# Minibinder variants against a GIY-YIG nuclease family protein

Target, a GIY-YIG nuclease family protein from Alphaproteobacteria (possibly one domain of it): MTMEKSRRKELVRDFKKREALPGIFAVRCLATGEVWIGPSRNLEAQQNSIWFQLRLGNHRVTAMQAAWNAHGEENLVYEIVERMEDADMTPYLLQSLLKERLAFWRKELSAGLAVG

Starting minibinder, 93 residues: SIEDYLSEEDREELEELLERIEEEIEETLREYGGPPPELFDLGELSPEEPRAMIVYYYAFYFYETIDFIADEESALAFLQSMRDFVRYLEENP

In silico complex, binder last:
């Protein structure tokens, strides 16, 4: 890894310091009943990022973008499914926990993925 | 990792796109500081700073997504999102 790549990794870590509210979220279309679920290291910021991308018409989950386009912003609801109680968990442990809880809720809710 | 689901050519492209995106995030952080608290309140978006806000939202998307990619379809969609973002940056210097 070059010094430039190492320096960028440090900046990325500094940016991630705002990841204080981890958990599992869902986006639900009230008009169709479709549900998309995903993990987040900052549940509070997650909705804003998704809504911003949907407003641009550029959200990568094409079914969600289609629901937004067809039914409008007021018919999509952001819900918190599970908050992880976080006392300074390491990033690796948090990632592992989020993956585990995502898999659990994905099966439990028969939901599509809101990320990836 | 995402690289497990991509061709060699796509992996090389992804690395180039990520370097360009991380450079842009670094420049935006340098110019404006860390993500503003207003990032979390969509009613506060200003037309005068749409590029910086787009960079912050894509940075958040990138950091929340890349570690959770677990199949080829998701990897290709992520790669396409990175292409679209870099094109936006080039068209809006």
């Amino acid at each position: 890894m070059t010094m430039e790549k190492s320096r960028r990794k440090e900046l990325v870590r500094d940016f991630k310091k705002r990841e204080a509210l981890p958990g599992i979220f869902a986006v639900r279309c009230l008009a169709t009943g479709e549900v998309w679920i995903g993990p987040s290291r900052n549940l509070e910021a997650q909705q804003n990022s998704i809504w911003f991308q949907l407003r641009l018409g550029n959200h990568r989950v094409t079914a969600m973008q289609a629901a937004w386009n067809a039914h409008g912003e007021e018919n999509l609801v952001y819900e918190i499914v599970e908050r992880m109680e976080d006392a300074d968990m390491t990033p690796y442990l948090l990632q592992s926990l989020l993956k585990e809880r995502l898999a659990f809720w994905r099966k439990e809710l028969s939901a599509g993925l809101a990320v990836g | 990792s995402i690289e497990d689901y991509l061709s060699e050519e796509d992996r090389e492209e992804l690395e180039e796109l990520l370097e360009r995106i991380e450079e842009e995030i670094e420049e935006t952080l340098r110019e404006y500081g860390g993500p503003p608290p207003e990032l979390f309140d969509l009613g506060e978006l200003s037309p005068e700073e749409p590029r910086a806000m787009i960079v912050y939202y894509y940075a958040f998307y990138f950091y929340e997504t890349i570690d959770f990619i677990a199949d080829e379809e998701s990897a290709l969609a992520f790669l396409q999102s990175m292409r679209d973002f870099v094109r936006y940056l080039e068209e809006n210097p």

The site was largely helical. It included target residues R8, V12, F15 and K16, the stretch from A45 to L56, and Q95, L98 and K99. The target also contributed P39 and S40 from a strand, and R41, R60 and G116 from loops.

All structures and binding effects here were model predictions, not experimental findings. Each design made one edit to the incumbent, the best design up to that point.

## 1. S to Y at position 81

Changing S to Y at position 81, in binder helix 3, underperformed the starting design in silico. Neither version could be placed reliably on the target, so no contacts were available to explain the difference. The starting design remained the incumbent.

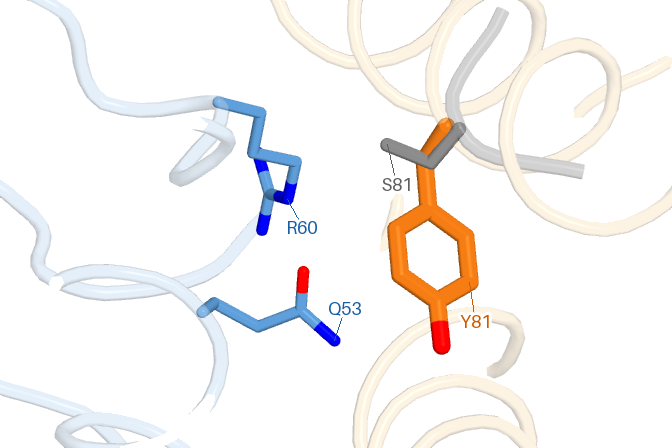
S to Y at position 81 with target Q53 and R60, showing the old side chain in gray, the new one in orange and target residues in blue. These views use one predicted model apiece and draw its polar contacts as dashes; a bond that most other predictions lack is treated as absent in the text.

## 2. Y to E at position 58

The calculation favored Y to E at position 58, in binder helix 2, and this design became the incumbent. The tyrosine version had no dependable pose, whereas E58 formed a salt bridge with target R60. Pairing a carboxylate with that positively charged loop residue may have helped to locate the binder.

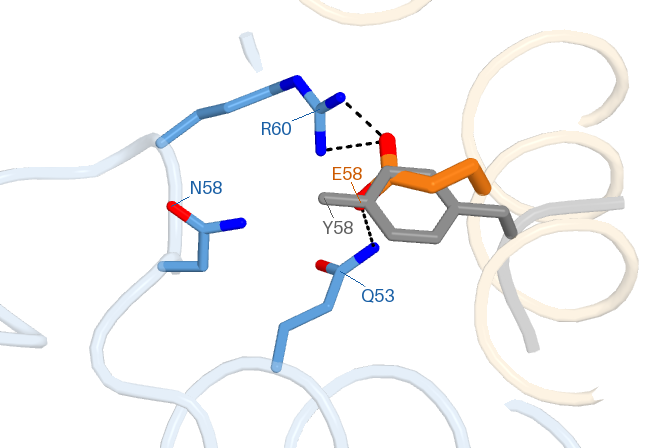
Y to E at position 58, with target Q53, N58 and R60.

## 3. F to P at position 40

With F to P at position 40, in a binder loop, the design ranked far better and took over as incumbent. F40 had rested against target A45, while P40 made no lasting contact. Elsewhere, the backbone of binder P37 gained a hydrogen bond to target N48, and binder L42 and Y63 settled against target R55 and V12, respectively. Binder E26 lost its salt bridge to target K9, and binder A59 left target F15.

Proline restricts the backbone, so the benefit plausibly came from a loop shape that presented neighboring residues better.

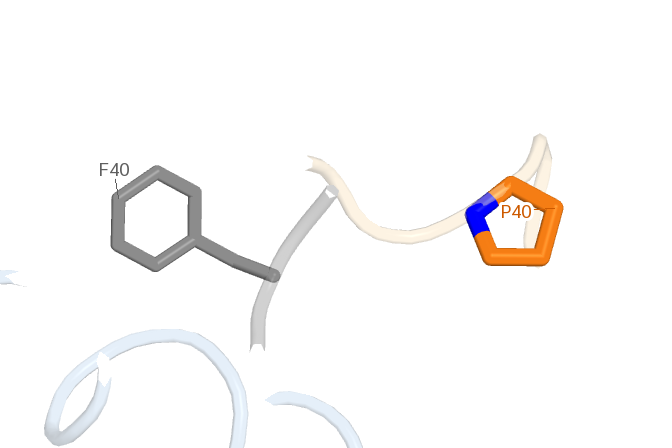
F to P at position 40, with the old binder superimposed on the new pose.

## 4. I to L at position 25

The edit of I to L at position 25, in binder helix 1, was predicted to be tolerated, without displacing the incumbent. Both isomers lay against target V12 and F15, suggesting that this hydrophobic patch accepted either shape. A new hydrogen bond from the binder's P40 backbone to target R55 brought no evident advantage.

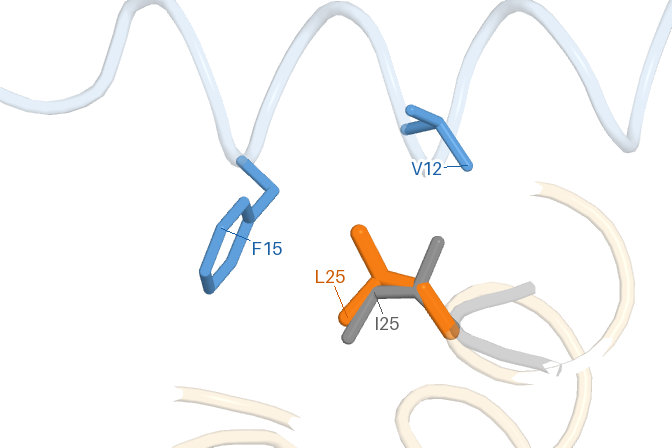
I to L at position 25, with target V12 and F15.

## 5. E to D at position 26

By the model, E to D at position 26 made the design less likely to bind, and the edit was dropped. In binder helix 1, E26 had packed against target R8 and V12, whereas the shorter D26 formed a salt bridge with target K16. Binder E58 also lost a hydrogen bond to target Q53, and binder Y63 lost contact with target V12 and F15. The new charge pair apparently could not repay those losses.

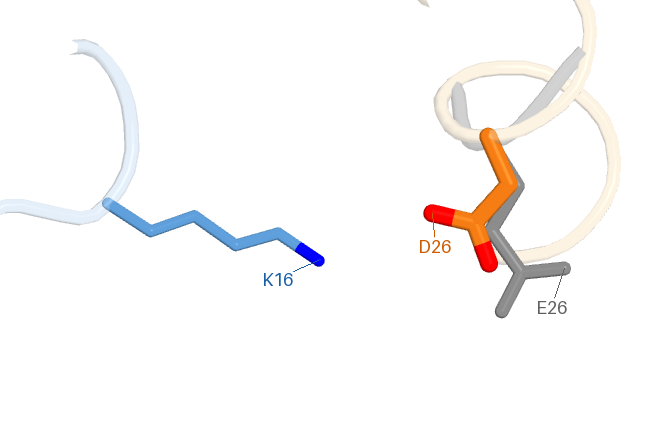
E to D at position 26 with target K16, the old binder overlaid on the new pose.

## 6. T to F at position 65

The design carrying T to F at position 65, in binder helix 2, ranked worse than the incumbent and was set aside. T65 had only grazed target V115. F65 packed against target F25, P39 and V115, and binder E64 gained a backbone hydrogen bond to target R41. These added contacts did not explain the decline.

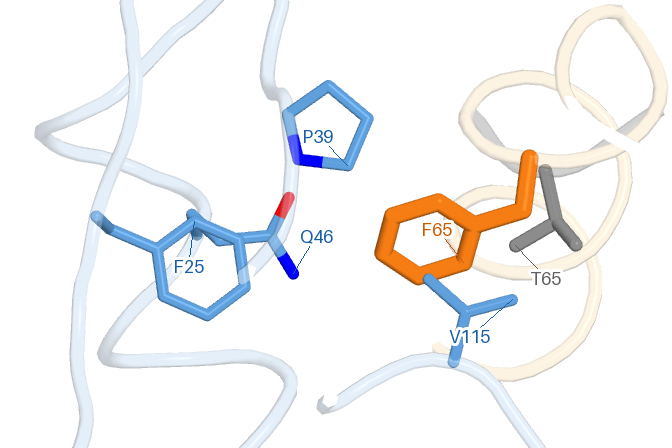
T to F at position 65, with target F25, P39, Q46 and V115.

## 7. E to D at position 64

Shortening E to D at position 64, in binder helix 2, was predicted to be severely damaging, so the incumbent stood. E64 had both leaned on target R41 and hydrogen-bonded to its backbone. D64 kept only the packing, probably because it lacked the reach for the bond.

The pose also shifted. Binder P37 lost its backbone hydrogen bond to target N48, and binder L39 came away from target N48 and W51. Instead, binder L42 met target E44, and the backbone of binder G43 bonded to target N48 and R55.

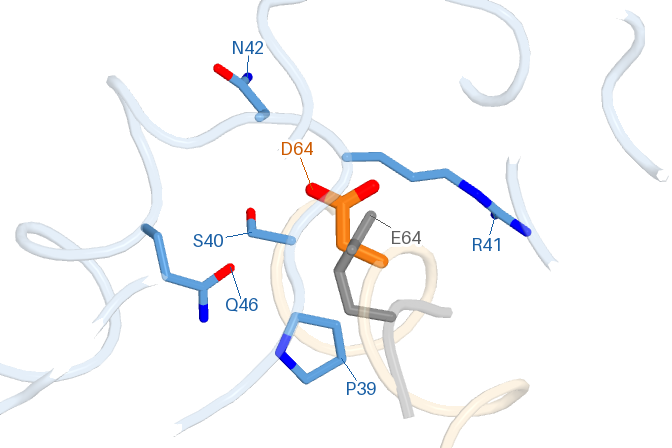
E to D at position 64, with target P39, S40, R41, N42 and Q46.

## 8. E to R at position 49

The charge reversal of E to R at position 49, in binder helix 2, was disfavored by the calculation and was not kept. Neither residue engaged the target consistently. Binder E26 gained a salt bridge with target R8, and binder A59 met target F15. Binder Y63 gained a backbone hydrogen bond to target R41 but left target V12. These mixed changes offered no clear cause.

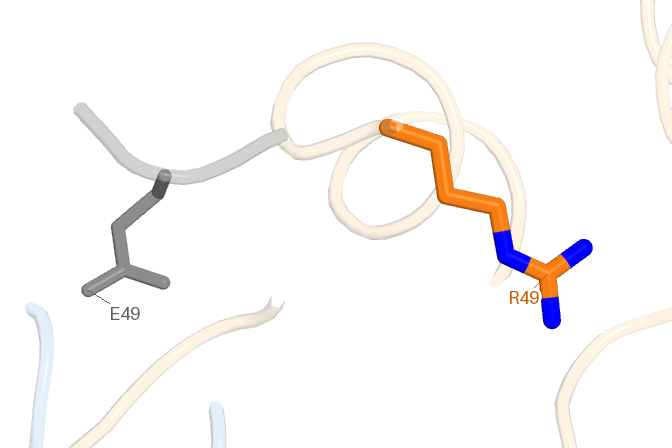
E to R at position 49, with the old binder superimposed on the new pose.

## 9. P to M at position 50

A design with P to M at position 50, in binder helix 2, outperformed the incumbent in silico and replaced it. P50 had made no persistent contact, but M50 reached target F52 and L56, and binder L42 also gained contact with target L56. The long, flexible, nonpolar side chain probably helped by extending the cover over this hydrophobic face of the target helix.

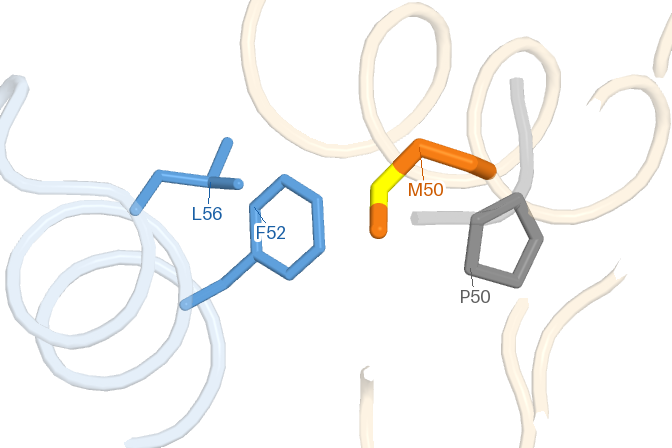
P to M at position 50, with target F52 and L56.

## 10. L to F at position 42

The ranking hardly moved with L to F at position 42, in the binder loop, and leucine was retained. Both side chains sat against target F52, R55 and L56, although with phenylalanine binder M50 lost contact with target L56. The ring seemed to add nothing that leucine had not supplied.

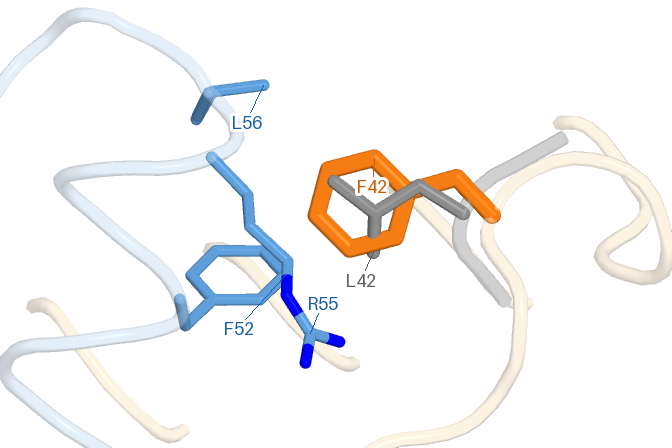
L to F at position 42, with target F52, R55 and L56.

## 11. F to Y at position 68

The calculation was indifferent to F to Y at position 68, in binder helix 2, leaving the incumbent in place. F68 had contacted target P39, L98 and K99, and Y68 kept all but L98. Either aromatic ring appeared adequate here.

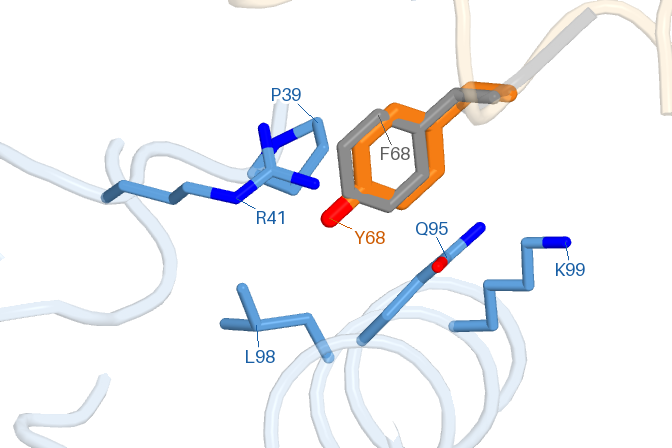
F to Y at position 68, with target P39, R41, Q95, L98 and K99.

## 12. E to S at position 38

With E to S at position 38, the design ranked about level with the incumbent, which stayed. Both versions of this binder loop residue merely brushed target N48, so its charge and length probably mattered little.

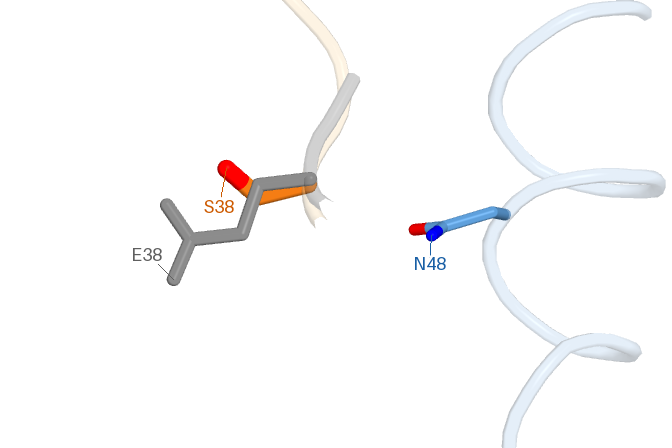
E to S at position 38, with target N48.

## 13. F to Q at position 60

Changing F to Q at position 60, in binder helix 2, underperformed in silico and was not carried forward. The ring had lain against target A45, Q46 and S49, while glutamine only skimmed those residues and target F15. Although partly polar, this surface seemed better served by a broad, rigid ring than by a flexible amide.

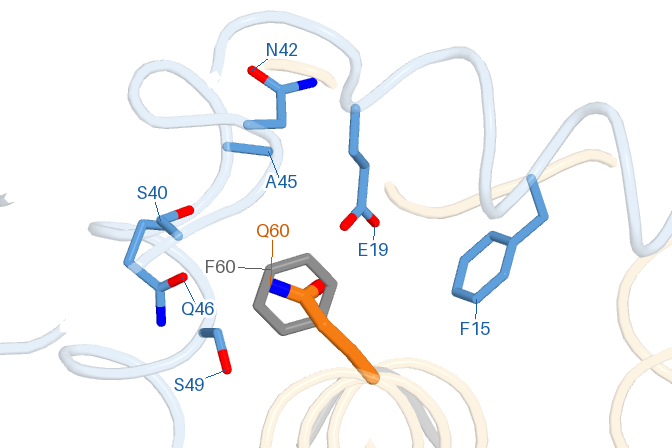
F to Q at position 60, with target residues including F15, A45, Q46 and S49.

## 14. Q to E at position 80

The edit of Q to E at position 80, in binder helix 3, was predicted to be neutral, and the incumbent held. Neither side chain had a stable partner on the target, consistent with the added charge having little effect.

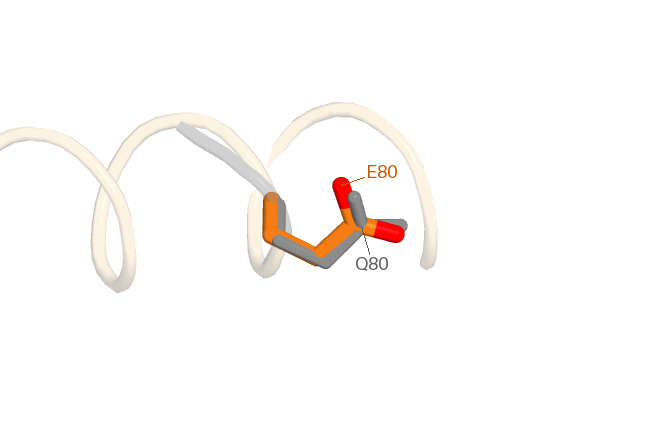
Q to E at position 80 of the binder.

## 15. E to R at position 64

The calculation disfavored E to R at position 64, so glutamate stayed. R64 still packed against target R41, but it hydrogen-bonded to the backbone of target K16 and R18 in place of R41. Binder L39 lost contact with target N48, and binder S81 lost its hydrogen bond to target R60. Together with the aspartate result, this suggested that the bond to the target's R41 backbone needed both a carboxylate and glutamate's length.

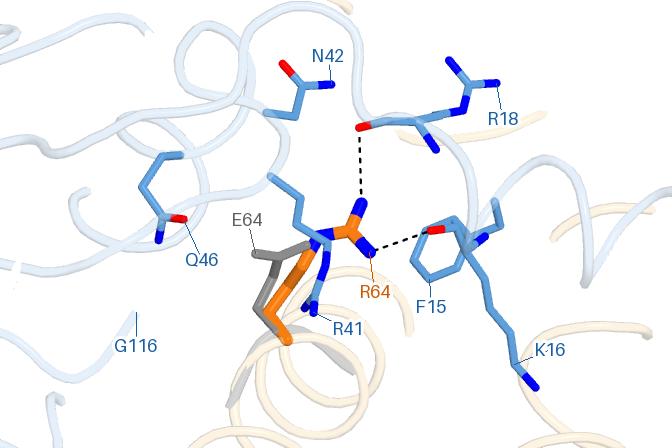
E to R at position 64, with target residues including K16, R18 and R41.

## 16. P to Y at position 37

By the model, P to Y at position 37 left the design about as likely to bind, and it was not adopted. This binder loop position hydrogen-bonded to target N48 through its backbone in both versions, which may explain why such different side chains were interchangeable.

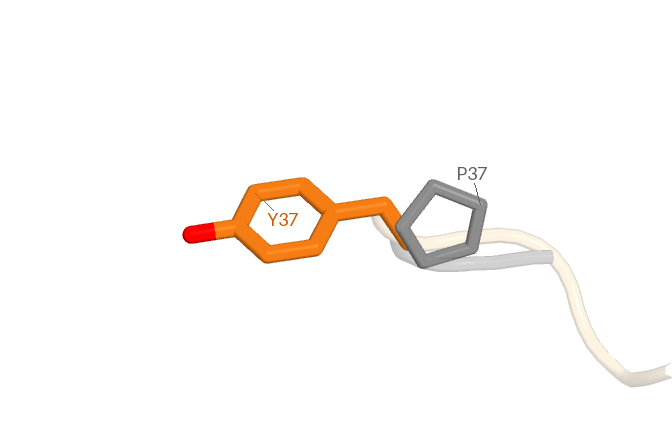
P to Y at position 37 of the binder.

## 17. P to D at position 40

The design with P to D at position 40 ranked worse, and the incumbent kept its proline. Both residues made only glancing contact with target R55. Binder L39 gained a backbone hydrogen bond to target R55, and binder Y56 met target F15. In binder helix 1, however, E22 and I25 lost their packing against target V12, and E26 against target R8. As with the phenylalanine comparison, proline's value seemed to lie in constraining the loop.

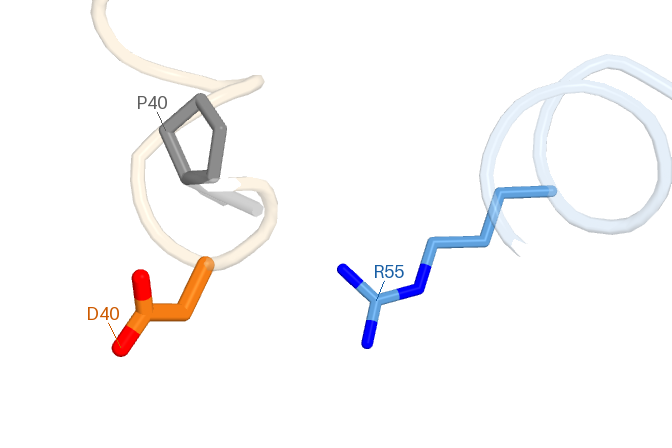
P to D at position 40, with target R55.

## The best design and what the predictions favored

The best design combined Y to E at position 58, F to P at position 40 and P to M at position 50. It ranked far better than the start, and its interface was predicted with confidence.

Its sequence: SIEDYLSEEDREELEELLERIEEEIEETLREYGGPPPELPDLGELSPEEMRAMIVYYEAFYFYETIDFIADEESALAFLQSMRDFVRYLEENP

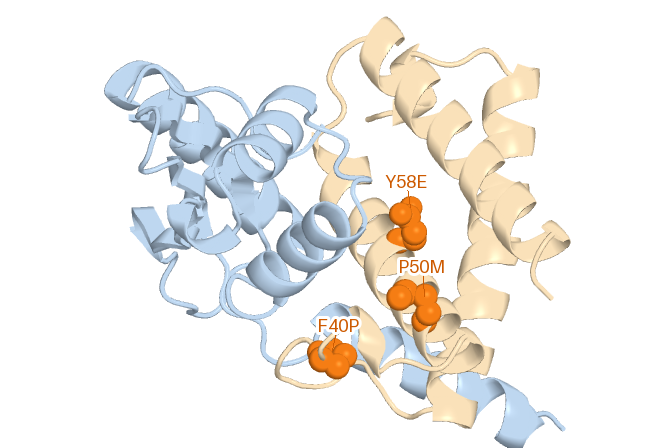
The whole final complex, with the target in pale blue, the binder in pale orange and side chains that differ from the start as orange spheres.

The predictions favored nonpolar cover for two target patches. Binder L39, L42, M50, M53, I54 and Y57 gathered around target F52, while binder I25, L29, A59 and Y63 covered target F15. Of these, only positions 25, 42 and 50 were varied. Methionine was preferred to proline at 50, and the other two each accepted another hydrophobic residue. Aromatic rings also suited binder position 60, against target A45, Q46 and S49, and position 68, against target P39 and K99.

Glutamate was favored at three binder positions: 58 for its salt bridge to target R60, 64 for its hydrogen bond to the target's R41 backbone, and 26 for packing against target R8 and V12. The binder loop did best with proline at 40, whereas positions 37, 38 and 80 tolerated the edits tried.

The calculations argued against shortening binder E26 or E64, putting arginine at 49 or 64, replacing F60 with glutamine, or giving up P40. They also disfavored phenylalanine at 65, despite its extra contacts, and tyrosine at 81, though that was tested only in a binder with an uncertain pose.